Target, an HTH MarR-type domain-containing protein from Katanobacteria: MGKTREQSIQMLLEKLACIFRTVASNTEFPFKQNHLNKTQAHILFFVARSKNDIAVKDLAKALKITSGAVTQYLNELVTKGLVKREEDQKDRRILKITLTESTKKHFETFKKVYFSAVCPLFADLADGEINQIAALLGKIRTDF

Starting nanobody: EVQLVESGGGLVQAGGSLRLSCVASGITISGKIMAWYRQPPGNERDWVATITKLGTNYADSVKGRFTVSRDNAKNTLYLQMNSLEPEDTATYYCWDFAYDIWGQGTLVTVSS

Structure prediction before any mutation:
Amino acid sequence: MGKTREQSIQMLLEKLACIFRTVASNTEFPFKQNHLNKTQAHILFFVARSKNDIAVKDLAKALKITSGAVTQYLNELVTKGLVKREEDQKDRRILKITLTESTKKHFETFKKVYFSAVCPLFADLADGEINQIAALLGKIRTDF
Amino acid sequence: EVQLVESGGGLVQAGGSLRLSCVASGITISGKIMAWYRQPPGNERDWVATITKLGTNYADSVKGRFTVSRDNAKNTLYLQMNSLEPEDTATYYCWDFAYDIWGQGTLVTVSS
Repeated sequence: MGKTREQSIQMLLEKLACIFRTVASNTEFPFKQNHLNKTQAHILFFVARSKNDIAVKDLAKALKITSGAVTQYLNELVTKGLVKREEDQKDRRILKITLTESTKKHFETFKKVYFSAVCPLFADLADGEINQIAALLGKIRTDF
Repeated sequence: EVQLVESGGGLVQAGGSLRLSCVASGITISGKIMAWYRQPPGNERDWVATITKLGTNYADSVKGRFTVSRDNAKNTLYLQMNSLEPEDTATYYCWDFAYDIWGQGTLVTVSS
């Protein structure tokens, strides 16, 4: 057999890193007009990807920064019209963070065009192979 | 500071052709992700075409009839529209991916 489990895991991680770098080099960071820093962009995309209500504590935990720091970044994103704070209907002590309607529309526009930019990178894979890769990657734990 | 200005729209008979232009200022469009969208009267904006470093992509409804290109020396994005149909009647918008900037649009009307 030629490879240890450690060698195979290392090869996988190196391949994933290469893929992500290639994707990044063939797309652009959106929202350049808004002059976002890396943390603000991370917050924005985290909120955009979330299927559940997001509170400040969720962002603090995910980004591994204080709730005070999150609040500061959120104030700037609110001022820029990218996100808004709303009271949670189930617990009015909690403020949930959502995208503004204009930002939601931008992400829909973004999604369509972003896909056009990255799809050619996968041209040598059949749809079934893409699905198999996604299923296998889904077995990797990311909830630590 | 980043601006996109579309032009070249007008009235054209079905089967005809038009070339739209989108002049950019405040950015250099070479290698950038740019797109054309259109908004038919009374409807939402629909994606038409995208140009990236890797090539171009088109909505099924325009594939084979429309071509997106750019002239880097003129900092201008083009949409060549051939074999126009009444269903192509819309306001056409140029869009920059990174800045999320739209032009003001240029109206294309295709008569029967």

Residues are numbered sequentially along each chain, not by an antibody scheme. The site on the target has two parts: Ser25 to Gln33, which includes the loop from Thr27 to Phe31, and a helical surface between His106 and Leu121. Both chains have a Lys32. All structures and binding effects here are computed, and none is measured. Each variant mutates the nanobody's parent sequence, the best design up to that point.

## Variant 1: CDR1 and CDR2

What happens when K32Y in CDR1 is combined with T50P and L54M in CDR2?

Result: The variant scores below the parent, with no reliable bound structure. The original side chains touch target Glu28, Ser116, and Asn26 and Leu121, respectively. Proline may distort the backbone, but the three effects cannot be separated.

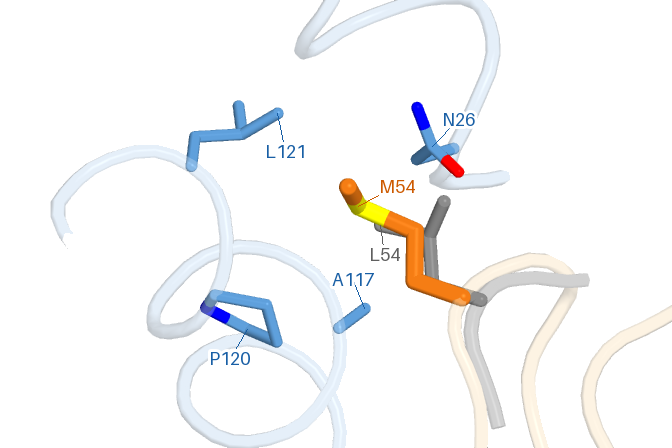
L54M near target Asn26, Ala117, Pro120 and Leu121, with the old side chain gray, the new one orange and the target's residues blue. The close-ups each come from a single predicted structure, whose polar contacts are dashed; some don't hold up in repeat predictions, and the text doesn't count them.

## Variant 2: A hydroxyl at 98

How does A98S in CDR3 fare?

Result: Computed binding is essentially unchanged. Ala98 lies against target Glu28 and Lys32 and pairs backbone to backbone with Phe31 and Lys32. Serine keeps that pairing and adds hydrogen bonds to Glu28 and the Phe29 backbone, which may only replace bonds to water.

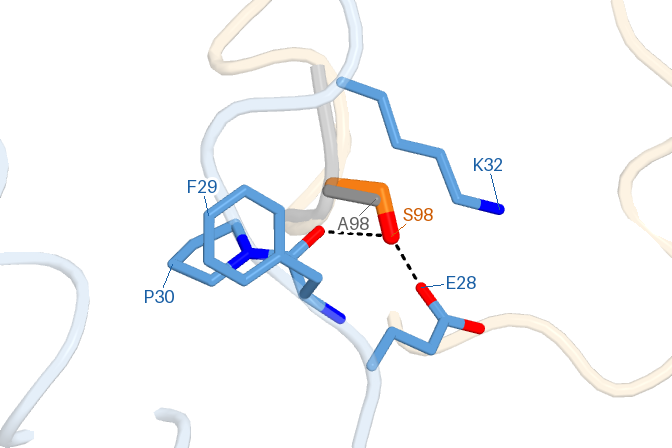
A98S with target Glu28, Phe29, Pro30 and Lys32.

## Variant 3: A charge at 98

What does A98R do at the same position?

Result: It scores level with the parent. Arginine forms a salt bridge with target Glu28, as does the nanobody's Lys32. However, position 98 loses its backbone bond to target Phe31, and nanobody Ile33 loses its bond to Glu28, so gains and losses may cancel.

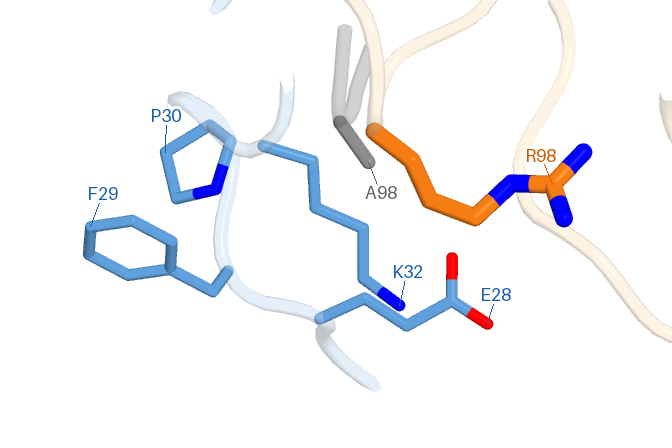
A98R with target Glu28, Phe29, Pro30 and Lys32.

## Variant 4: One methyl group

What follows from T52S, which removes a methyl group in CDR2?

Result: Computed binding goes up sharply, and this becomes the parent sequence. Thr52 only rests against target Ala117, whereas serine also hydrogen-bonds to its backbone. Nanobody Ile33 and Ala35 gain contact with target Ala117 and Val113, and nanobody Lys32 forms a salt bridge with Glu28, although Ile33 and Lys53 each lose a hydrogen bond. The smaller side chain probably lets the nanobody settle closer to the helix.

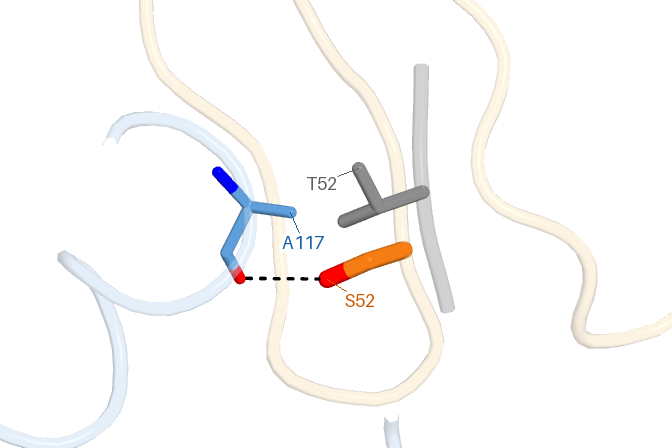
T52S with target Ala117.

## Variant 5: CDR2 and CDR3

How do K53E and G55P in CDR2 work together with A98V in CDR3?

Result: They are predicted to weaken binding. Glu53 largely gives up lysine's contact with target Asn26, Pro55 leans on target Pro120, and Val98 keeps alanine's contacts. Nanobody Ser52 loses its hold on target Ala117, a plausible cost that cannot be assigned to one mutation.

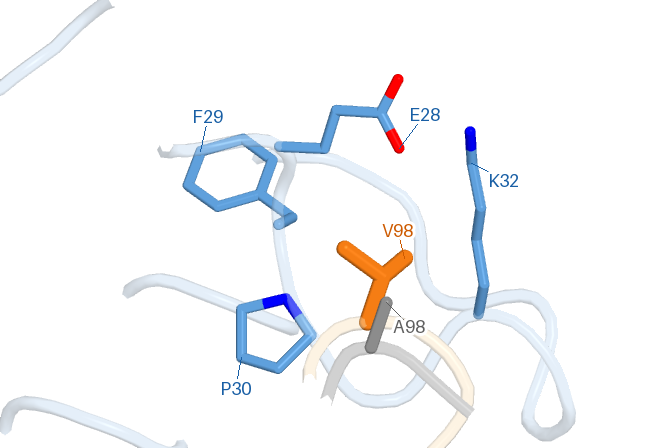
A98V with target Glu28, Phe29, Pro30 and Lys32.

## Variant 6: CDR1 and CDR3

What about A35K in CDR1 with Y99N and D100E in CDR3?

Result: This variant scores far below the parent and yields no dependable complex. In the parent, Ala35 touches target Val113, Tyr99 lies along target Lys32 and Gln33, and Asp100 hydrogen-bonds to His106. A long, charged lysine may fit poorly against valine, though any of the mutations could contribute.

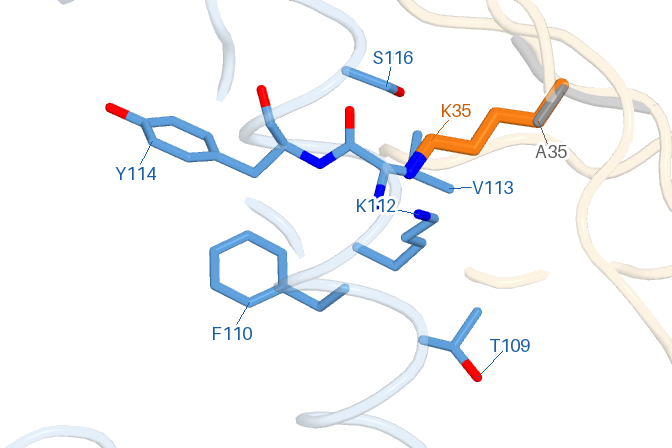
A35K, laid onto the parent's pose, with target Thr109, Phe110, Lys112, Val113, Tyr114 and Ser116.

## Variant 7: Leucine at 98

What is the effect of A98L in CDR3?

Result: Computed binding goes down. Leucine still touches target Glu28 and Lys32 but loses the backbone bond to Phe31. Arginine loses that bond without penalty, so the difference may be that leucine offers the charged neighbors nothing polar in return.

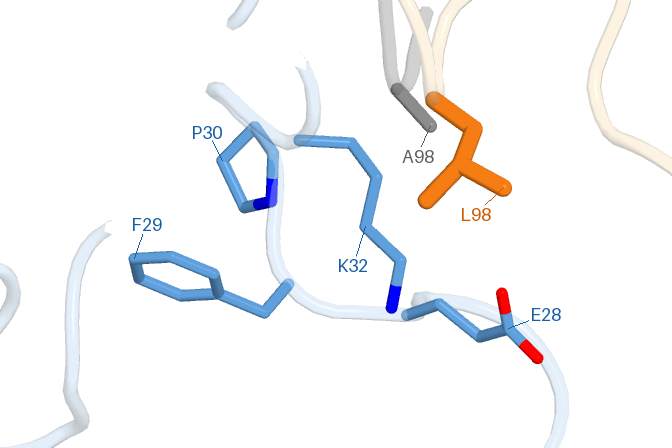
A98L with target Glu28, Phe29, Pro30 and Lys32.

## Variant 8: A side chain at 55

How does the CDR2 loop respond to G55S?

Result: Computed binding goes down steeply. Both residues merely graze target Pro120, so direct contact explains little. Elsewhere, despite some new bonds, nanobody Ser52 loses its bond to target Ala117, and the salt bridge to Glu28 disappears. Glycine may permit a backbone shape that positions Ser52, since that bond also vanishes in the variant containing Pro55.

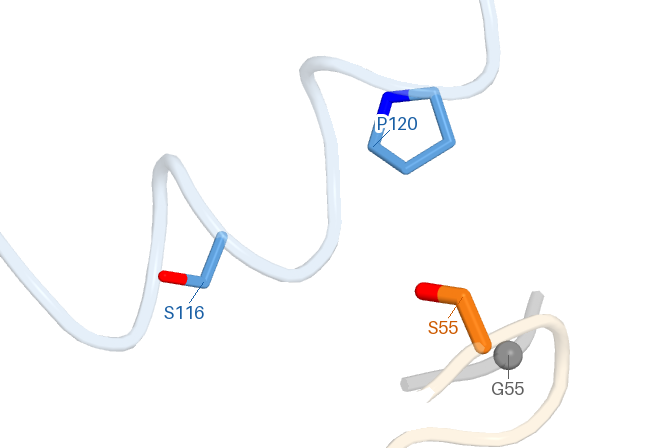
G55S with target Ser116 and Pro120.

## Variant 9: Positions 53, 97 and 98

What comes of K53R in CDR2 with F97M and A98R in CDR3?

Result: The combination is predicted to strengthen binding and becomes the parent sequence. Arg53 adds a hydrogen bond to target Asn26, which lysine only touches. Flexible Met97 keeps phenylalanine's contacts with target Glu28, Phe110 and Tyr114 but drops Pro30 and Val113. Arg98 stays against target Glu28 and Lys32, keeping the backbone bond to Lys32 but not to Phe31. Nanobody Ile33 and Asn57 gain hydrogen bonds to target Glu28 and Ser116. A98R alone is neutral in an earlier parent, and no single mutation can be credited here.

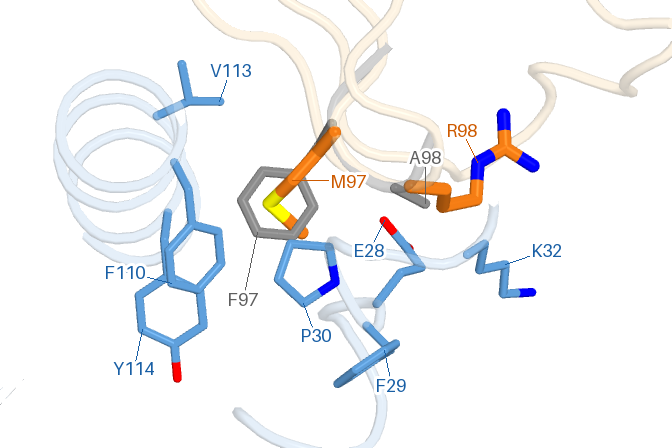
F97M and A98R with target Glu28, Phe29, Pro30, Lys32, Phe110, Val113 and Tyr114.

## Variant 10: All three CDRs

What happens with K32Y, T50I and Y99D, one in each CDR?

Result: Computed binding falls a long way, and no trustworthy complex emerges. The mutations replace a lysine beside acidic target Glu28, a threonine that hydrogen-bonds to Ser116, and a ring against target Lys32 and Gln33. Isoleucine cannot make threonine's side-chain bond, but its share of the loss is unknown.

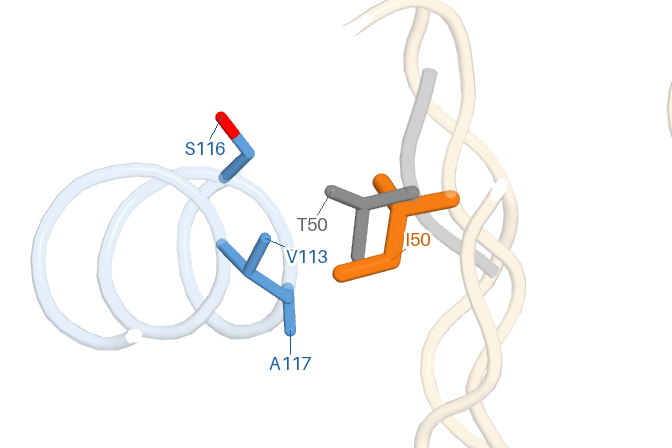
T50I with target Val113, Ser116 and Ala117.

## Variant 11: Glycine at 54

What does L54G do in CDR2?

Result: It is predicted to weaken binding greatly. Leu54 touches target Asn26 and Val118, linking the two parts of the site. Glycine offers only a backbone hydrogen bond to Asn26, and neighboring CDR1 loses contacts with target Glu28 and Ala117. Leucine's nonpolar bulk seems to support this whole region.

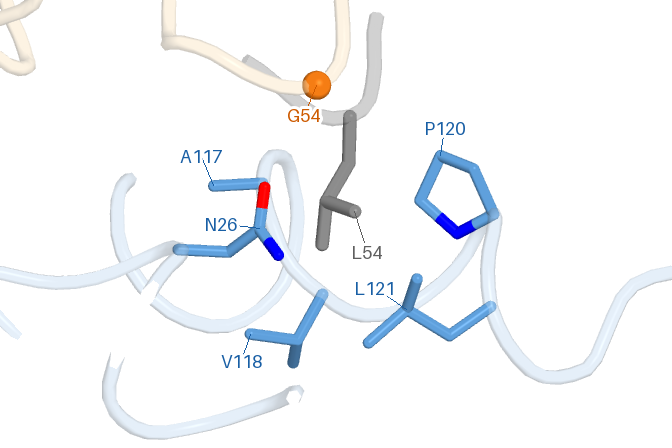
L54G with target Asn26, Ala117, Val118, Pro120 and Leu121.

## Variant 12: Phenylalanine at 99

What changes when Y99F removes a hydroxyl in CDR3?

Result: Computed binding holds steady. The ring still lies along target Lys32 and Gln33, and the residue's backbone gains a hydrogen bond to Gln33. The hydroxyl appears dispensable.

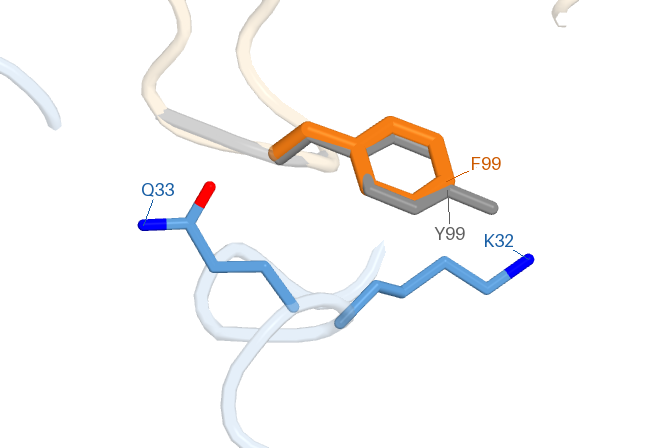
Y99F with target Lys32 and Gln33.

## Variant 13: Aspartate at 99

How does Y99D fare on its own?

Result: It scores below the parent. Aspartate might be expected to attract target Lys32, but it loses that contact and scarcely reaches Gln33. Nanobody Arg98 also loses its backbone bond to target Lys32. The ring's broad surface is probably worth more here than a short acid.

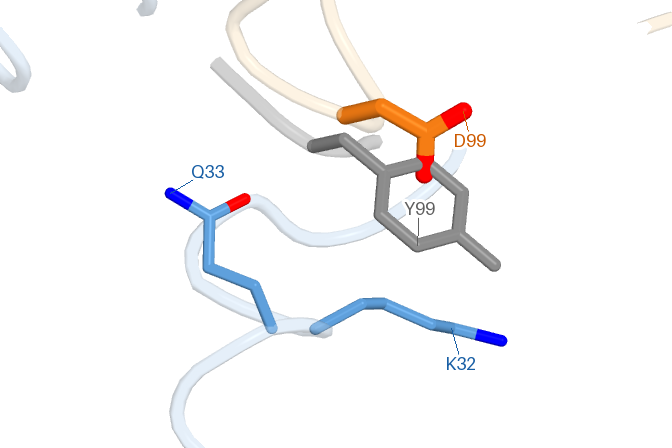
Y99D with target Lys32 and Gln33.

## Variant 14: Tryptophan at 35

What is the effect of A35W in CDR1?

Result: Computed binding goes down markedly, with no credible bound structure. Ala35 meets target Val113 with just a methyl group, and tryptophan probably has no room. The variant containing Lys35 is consistent with such crowding.

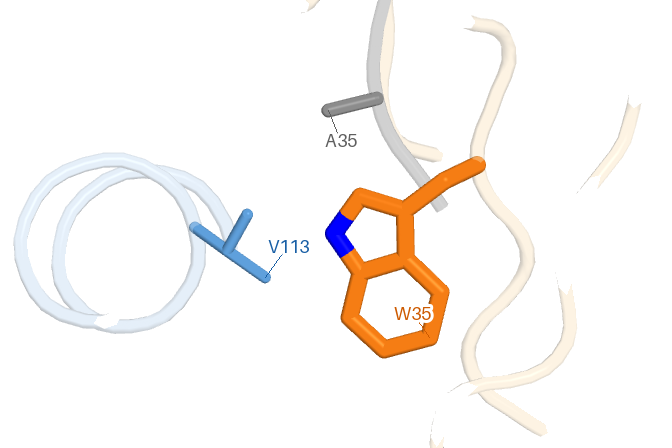
A35W with target Val113.

## Variant 15: Serine at 54

How does L54S in CDR2 compare with the parent?

Result: Serine scores below leucine. It hydrogen-bonds to target Asn26 through both backbone and side chain, but leaves Val118, and nanobody Ile33 again loses Ala117. The extra bond may explain why the drop is smaller than with glycine.

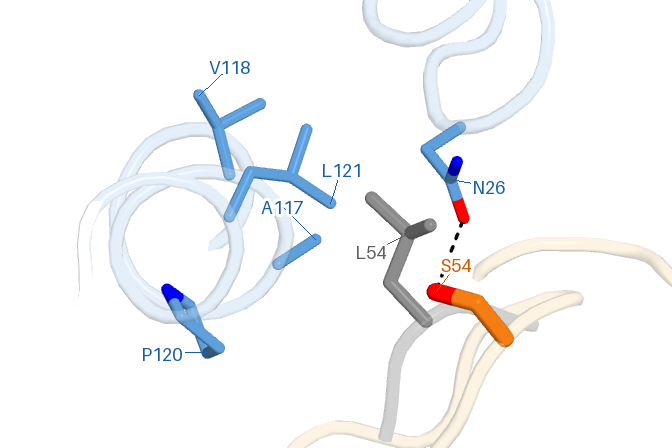
L54S with target Asn26, Ala117, Val118, Pro120 and Leu121.

## What the target wants

The best design is variant 9, carrying T52S, K53R, F97M and A98R. It scores far above the start, with moderate confidence in its predicted interface.

Final nanobody: EVQLVESGGGLVQAGGSLRLSCVASGITISGKIMAWYRQPPGNERDWVATISRLGTNYADSVKGRFTVSRDNAKNTLYLQMNSLEPEDTATYYCWDMRYDIWGQGTLVTVSS

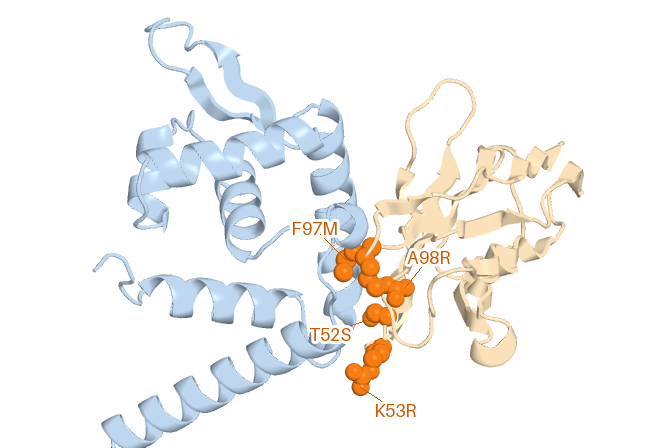
The whole final complex, with the target pale blue, the nanobody pale orange and the side chains that differ from the start as orange spheres.

Against the target's helical surface, the predictions favor small nanobody residues: Ala35 at Val113, Ser52 bonded to the Ala117 backbone, and glycine at 55. They also favor nonpolar bulk at 54 and an aromatic ring at 99. Arg53, Met97 and Arg98 are supported only as a set.

Nanobody Tyr37, Trp47, Trp95 and Trp102 cover target Thr109, Lys112 and Val113, while Thr50 and Asp100 hydrogen-bond to Ser116 and His106, and nanobody Lys32 and Ile33 meet Glu28. None of these is tested alone.

The predictions argue against bulk at 35, glycine or serine at 54, serine at 55, leucine at 98 and aspartate at 99. An added hydrogen bond or salt bridge is not enough by itself, and seems to help most when the surrounding fit is preserved.